# Designing an antibody Fv against a DUF4357 domain

A leucine on one strand of the target, a DUF4357 domain-containing protein from Eubacteriales, lies where several loops of the starting antibody meet. A tyrosine and a mix of charged residues surround it. All structures and binding effects described here are model predictions, not experimental findings.

Target: MDFYMKSAKNNYLARLTYTEGQFVLKKGSTVSQNVSNHFKSYKTVIKRREEAGIKDDELTLKKDIVFNSSSVAGEFVCGSSCNGPSSWKTESGITLKEWMQSL

Starting Fv: VH: EVQLLESGGGLVQPGGSLRLSCAASGIEFDPFSRNYWVRQAPGKGLEWIGSIIPALGGLTYYADSAKGRFTISRDNSKNTLYLQMNSLRAEDTAVYYCARILDDDIIFLDLWGQGTLVTVSS VL: DIQMTQSPSSLSASVGDRVTITCQASESISSNRLAWYQQKPGKAPKLLIYRASTLQSGVPSRFSGSGSGTDFTLTISSLQPEDFATYYCQQRDASPGLRLTFGGGTKVEIK

Residues are numbered sequentially along each chain, without an antibody numbering scheme. Binder residues are marked heavy or light. Each design is made from, and compared with, the reference: the best design so far, initially the starting Fv.

## 1. Heavy F32K

What does heavy F32K do in CDR-H1? Predicted affinity falls sharply, and the model cannot place the antibody reliably. The phenylalanine rests against target Y4, L13, A14, R15, G28 and S29. Lysine probably suits this partly nonpolar patch poorly, bringing positive charge close to target R15.

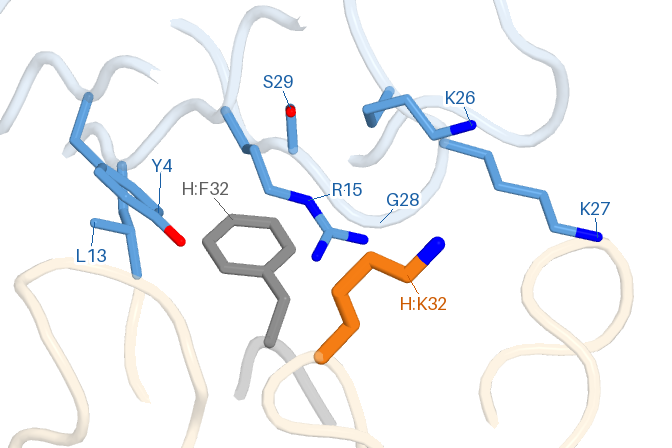
Heavy F32K on the reference pose near target Y4, L13 and R15, with the old side chain gray, the new one orange and target residues blue. Only one of the repeated predictions is pictured each time, with dashes for its possible hydrogen bonds; the text follows the consensus of the predictions, so the two can differ.

## 2. Heavy L59A

How does heavy L59A fare in CDR-H2? It is a much poorer predicted binder, with no dependable pose. The leucine lies against target L13, and alanine is probably too short to maintain that hydrophobic contact.

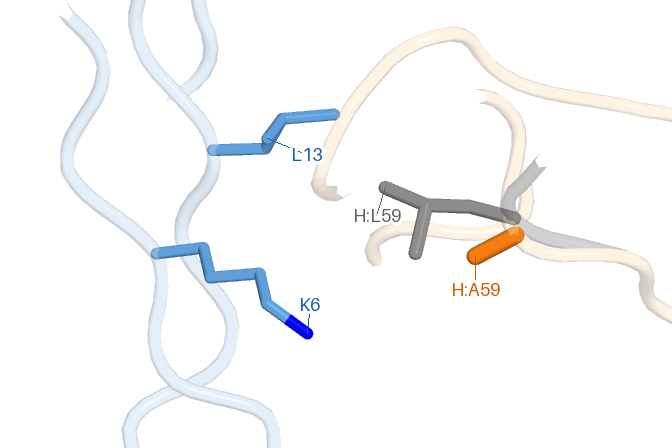
Heavy L59A, laid onto the reference pose, beside target K6 and L13.

## 3. Heavy R34S

What follows from heavy R34S in CDR-H1? Predicted affinity drops steeply, leaving the binding mode uncertain. The arginine hydrogen-bonds to the backbone of target G28. Serine can also donate a hydrogen bond, but likely lacks the reach.

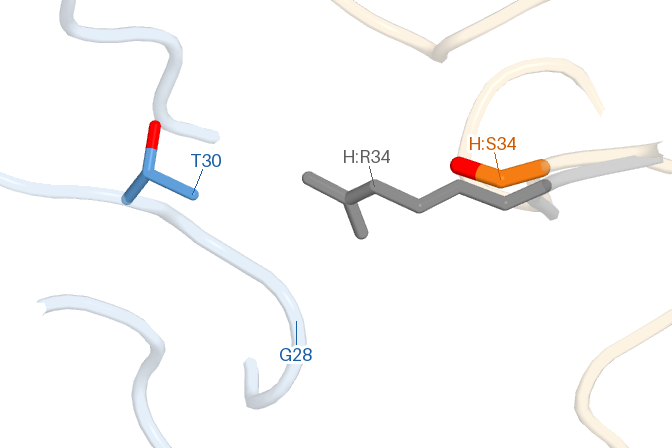
Heavy R34S, overlaid on the reference pose, with target G28 and T30.

## 4. Heavy I53P

What happens with heavy I53P in CDR-H2? The result is a far poorer predicted binder with no convincing placement. The isoleucine touches target L13. Proline offers less reach and restricts the backbone, either of which could disturb that fit.

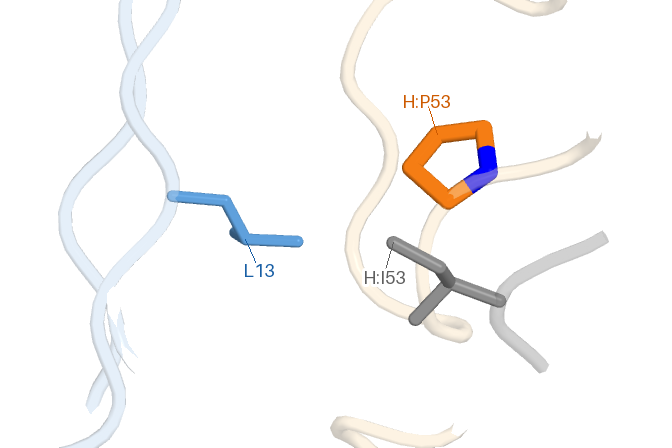
Heavy I53P beside target L13.

## 5. Heavy F32T + heavy G57R + light A94H

How do these substitutions in CDR-H1, CDR-H2 and CDR-L3 fare together? Predicted affinity falls a long way, and no reliable complex emerges. Threonine reduces the nonpolar surface available for target Y4 and L13. Arginine replaces a glycine that grazes target E91, and histidine enlarges a side chain resting on target L59. Any of them could be responsible.

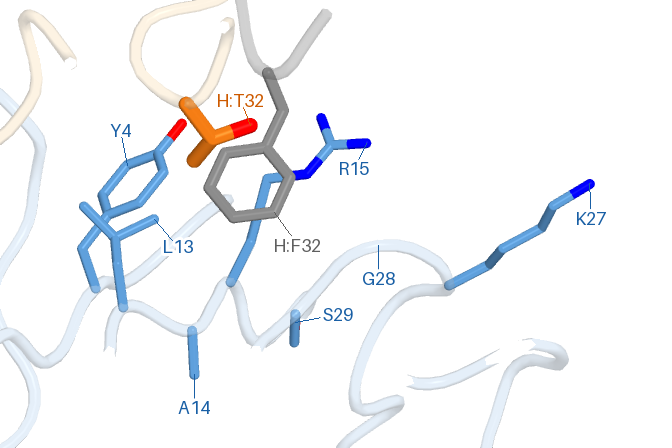
Heavy F32T near target Y4, L13, R15 and G28.

## 6. Light S30D

What is the effect of light S30D in CDR-L1? The design is a much poorer predicted binder, and its pose is unresolved. The serine sits against target D57, so repulsion between neighbouring aspartates is a plausible cause.

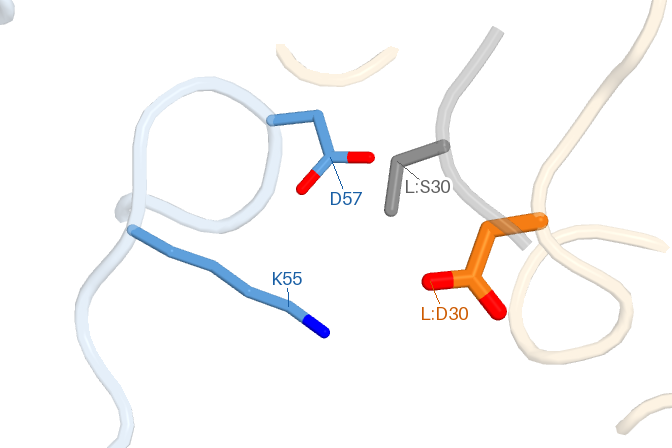
Light S30D with target K55 and D57.

## 7. Heavy L56Q

Where does heavy L56Q in CDR-H2 lead? Predicted affinity falls heavily, with no trustworthy pose. The leucine contacts target Y4, K6 and E91, and its backbone hydrogen-bonds to the last of these. Glutamine is similar in size, but its amide probably makes a poor replacement for nonpolar packing.

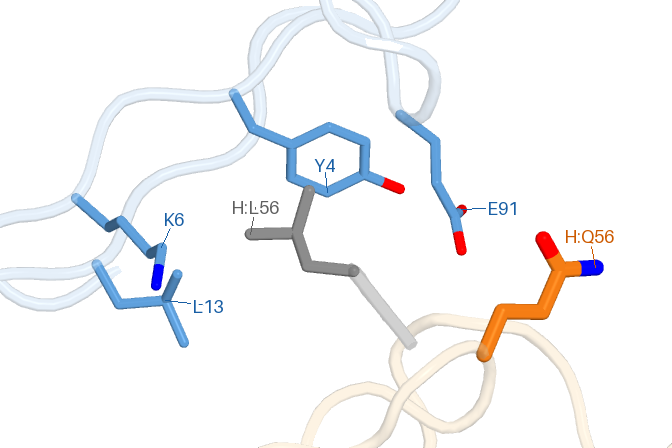
Heavy L56Q, set onto the reference pose, among target Y4, K6 and E91.

## 8. Light P96R

How does CDR-L3 respond to light P96R? Predicted affinity is far lower, and the model settles on no clear complex. The proline nestles against target N11, Y12, L13 and T30. A long, charged arginine may both crowd this spot and loosen the loop.

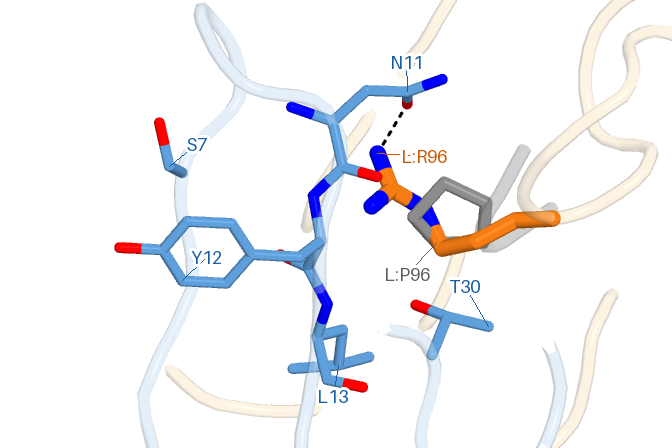
Light P96R near target N11, Y12, L13 and T30.

## 9. Heavy A55H

What comes of heavy A55H in CDR-H2? It makes a much poorer predicted binder that cannot be positioned with confidence. The alanine's methyl group meets target Y4, where there may be too little room for a histidine ring.

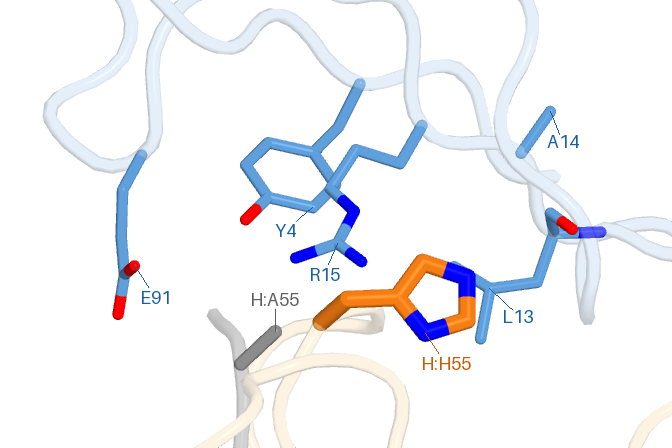
Heavy A55H, laid onto the reference pose, near target Y4, L13 and R15.

## 10. Heavy L56P

What does heavy L56P do in CDR-H2? Predicted affinity plunges, and the pose is uncertain. Proline has less side chain to offer target Y4 and K6. It also lacks a backbone NH and may reshape the turn that hydrogen-bonds to target E91.

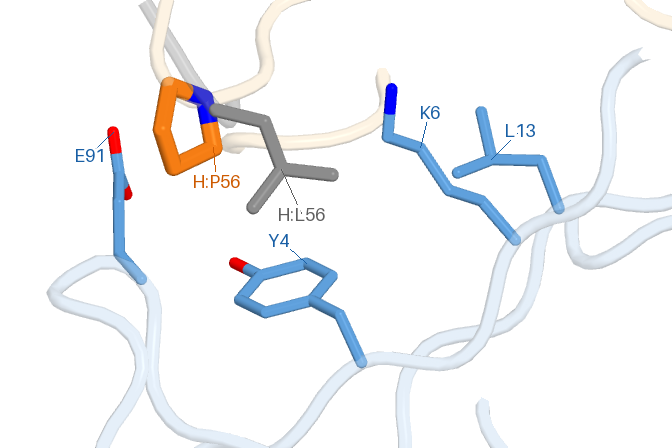
Heavy L56P, overlaid on the reference pose, with target Y4, K6 and E91.

## 11. Heavy I53M

How does heavy I53M compare in CDR-H2? It is a far poorer predicted binder, without a reliable pose. Methionine is hydrophobic too, so the original contact with target L13 does not readily explain the loss. Together with the proline result, it suggests that isoleucine's particular shape matters.

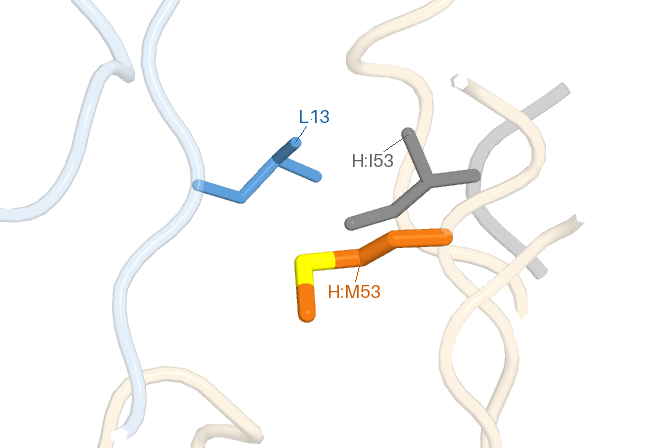
Heavy I53M next to target L13.

## 12. Heavy L56F

What changes with heavy L56F in CDR-H2? Predicted affinity falls greatly, and no firm binding mode appears. The ring may fit badly among target Y4, K6 and E91. Since glutamine and proline also fare poorly, this position seems to need both leucine's shape and its nonpolar character.

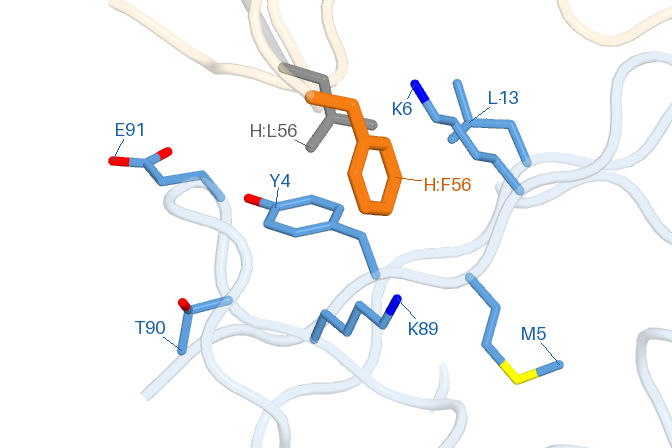
Heavy L56F among target Y4, M5, K6 and E91.

## 13. Heavy D104E + heavy D105G + light S30R

What does this combination in CDR-H3 and CDR-L1 yield? Predicted affinity falls. Heavy E104 only brushes target K27 and G28, whereas the aspartate sits against K27. Heavy G105 gives up a faint contact with target K62, while light R30 gains a salt bridge to target D57.

Elsewhere, heavy L56 trades its backbone hydrogen bond from target E91 to K6, heavy G58 also bonds to K6, and heavy N76 bonds to E91. Light A94 leaves target L59, and light P96 leaves target Y12. The new bonds apparently do not offset the losses, though no single substitution can be blamed.

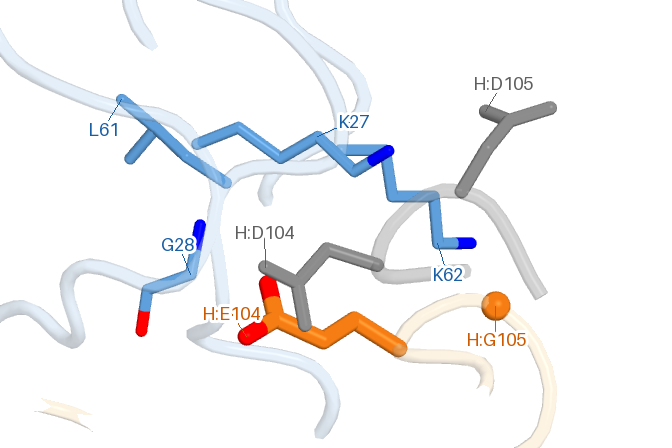
Heavy D104E + D105G near target K27, G28 and K62.

## 14. Heavy G57E

What is the result of heavy G57E in CDR-H2? The design is a much poorer predicted binder, with no credible pose. The glycine's marginal contact with target E91 explains little. The turn may depend on glycine's flexibility, which would also fit the combination containing heavy G57R.

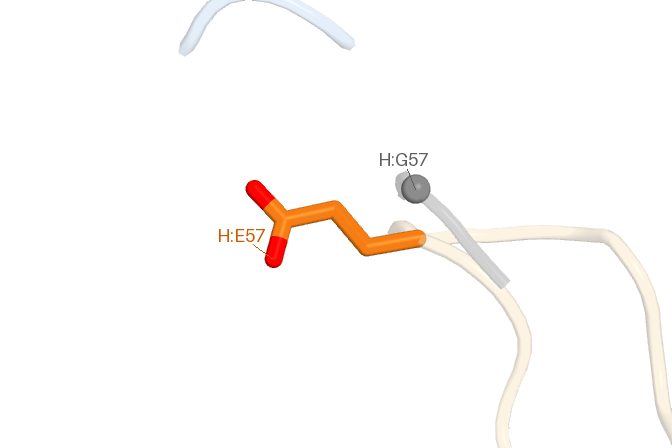
Heavy G57E, with no target residue close enough to be drawn.

## 15. Heavy D104V + heavy I107L + light R33H

How does this set in CDR-H3 and CDR-L1 perform? Predicted affinity rises, and the design becomes the reference. Heavy V104 rests on target G28 instead of K27, and its backbone hydrogen-bonds to target K62. Heavy L107 keeps the contact with target T60 but drops that with K62. Light H33 stays against target D57 and adds a hydrogen bond to its backbone.

Heavy L56 now touches target M5, and the backbones of heavy L56 and G58 bond to target K6. Heavy L59 loses target L13, light P96 loses target Y12, and light R92 loses its salt bridge to target E58. The added hydrogen bonds may outweigh these losses, but the credit belongs to the whole set.

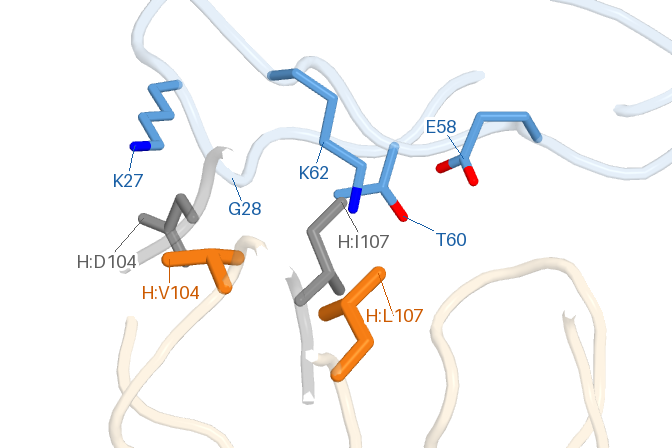
Heavy D104V + I107L with target K27, G28, T60 and K62.

## 16. Light S95G

What does light S95G do in CDR-L3? It gives a much better predicted binder and is carried forward as the reference. The serine hydrogen-bonds to target T30 and the backbones of target N11 and V31, and touches target L59. Glycine exchanges all this for a backbone hydrogen bond to target T60. Its flexibility may let the loop settle more comfortably, despite having fewer partners.

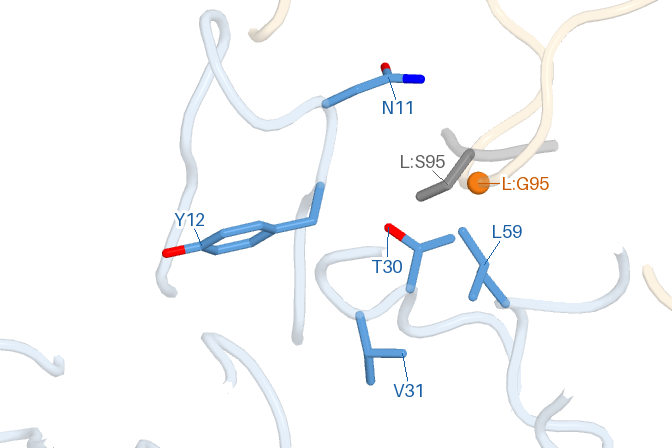
Light S95G near target N11, T30, V31 and L59.

## 17. Light G95P

How does light G95P fare at the same position? Predicted affinity falls sharply, so glycine stays. Proline leans on target T30 and L59 but loses the backbone hydrogen bond to target T60. Its rigid ring and missing NH probably prevent the arrangement that glycine allows.

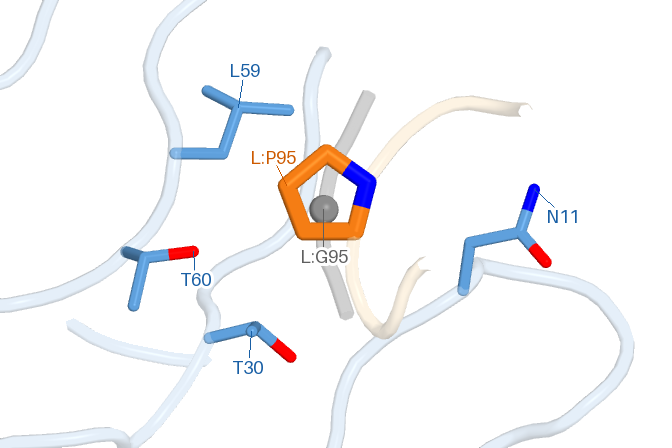
Light G95P with target T30, L59 and T60.

## 18. Heavy F32I

What happens with heavy F32I in CDR-H1? Predicted affinity rises, making this the reference. Isoleucine retains target Y4, L13, R15 and G28 while releasing A14 and S29. Heavy P31 moves onto target Y4, heavy R34 gains a hydrogen bond to target T60, and light N32 meets target D57. Heavy P31 and L56 both stop packing against target E91. A more compact side chain that remains hydrophobic, unlike lysine or threonine, may let the surrounding loops seat better.

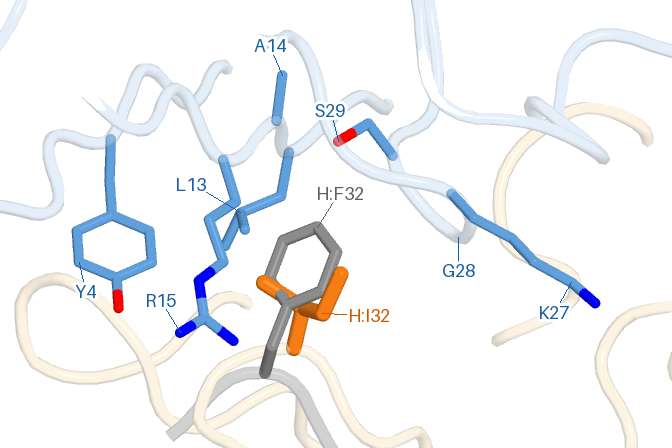
Heavy F32I near target Y4, L13, R15 and G28.

## What the predictions favor

The best design carries heavy F32I + D104V + I107L and light R33H + S95G. It is a far better predicted binder than the starting Fv, with a confidently modelled interface.

Final Fv: VH: EVQLLESGGGLVQPGGSLRLSCAASGIEFDPISRNYWVRQAPGKGLEWIGSIIPALGGLTYYADSAKGRFTISRDNSKNTLYLQMNSLRAEDTAVYYCARILDVDILFLDLWGQGTLVTVSS VL: DIQMTQSPSSLSASVGDRVTITCQASESISSNHLAWYQQKPGKAPKLLIYRASTLQSGVPSRFSGSGSGTDFTLTISSLQPEDFATYYCQQRDAGPGLRLTFGGGTKVEIK

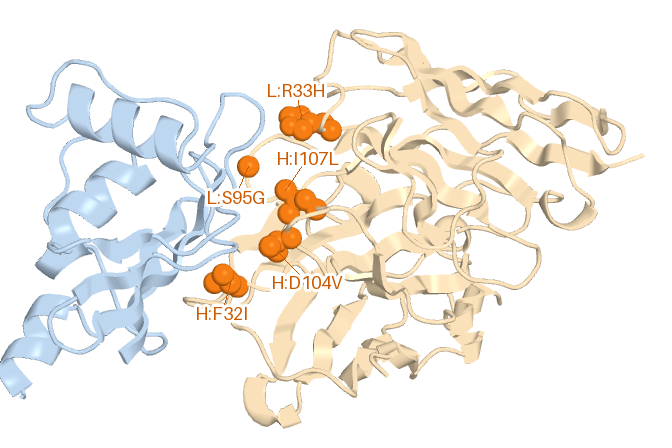
The final complex, with the target pale blue, the binder pale orange and side chains that differ from the start shown as orange spheres.

On the strand surface around target Y4 and L13, the predictions favor closely fitted aliphatic side chains: heavy I32, I53, A55, L56 and L59. Shape appears to count as much as hydrophobicity.

Around that patch, they favor polar partners. Heavy R34 reaches target G28, T30 and T60, while heavy D30 and D105 form salt bridges with target R15 and K27. Light S30, N32 and H33 hydrogen-bond to target D57, and heavy Y61 and light D93 to target N11. Several of these pairings are seen in the model but never tested alone.

They also favor glycine at heavy 57 and light 95, proline at light 96, and backbone hydrogen bonds to target K6, T60 and K62.

The changes to avoid are charged or polar side chains on the hydrophobic patch, extra bulk at heavy 55 or 56, shortening heavy 34 or 59, an acid at light 30 beside target D57, and proline at heavy 53, heavy 56 or light 95.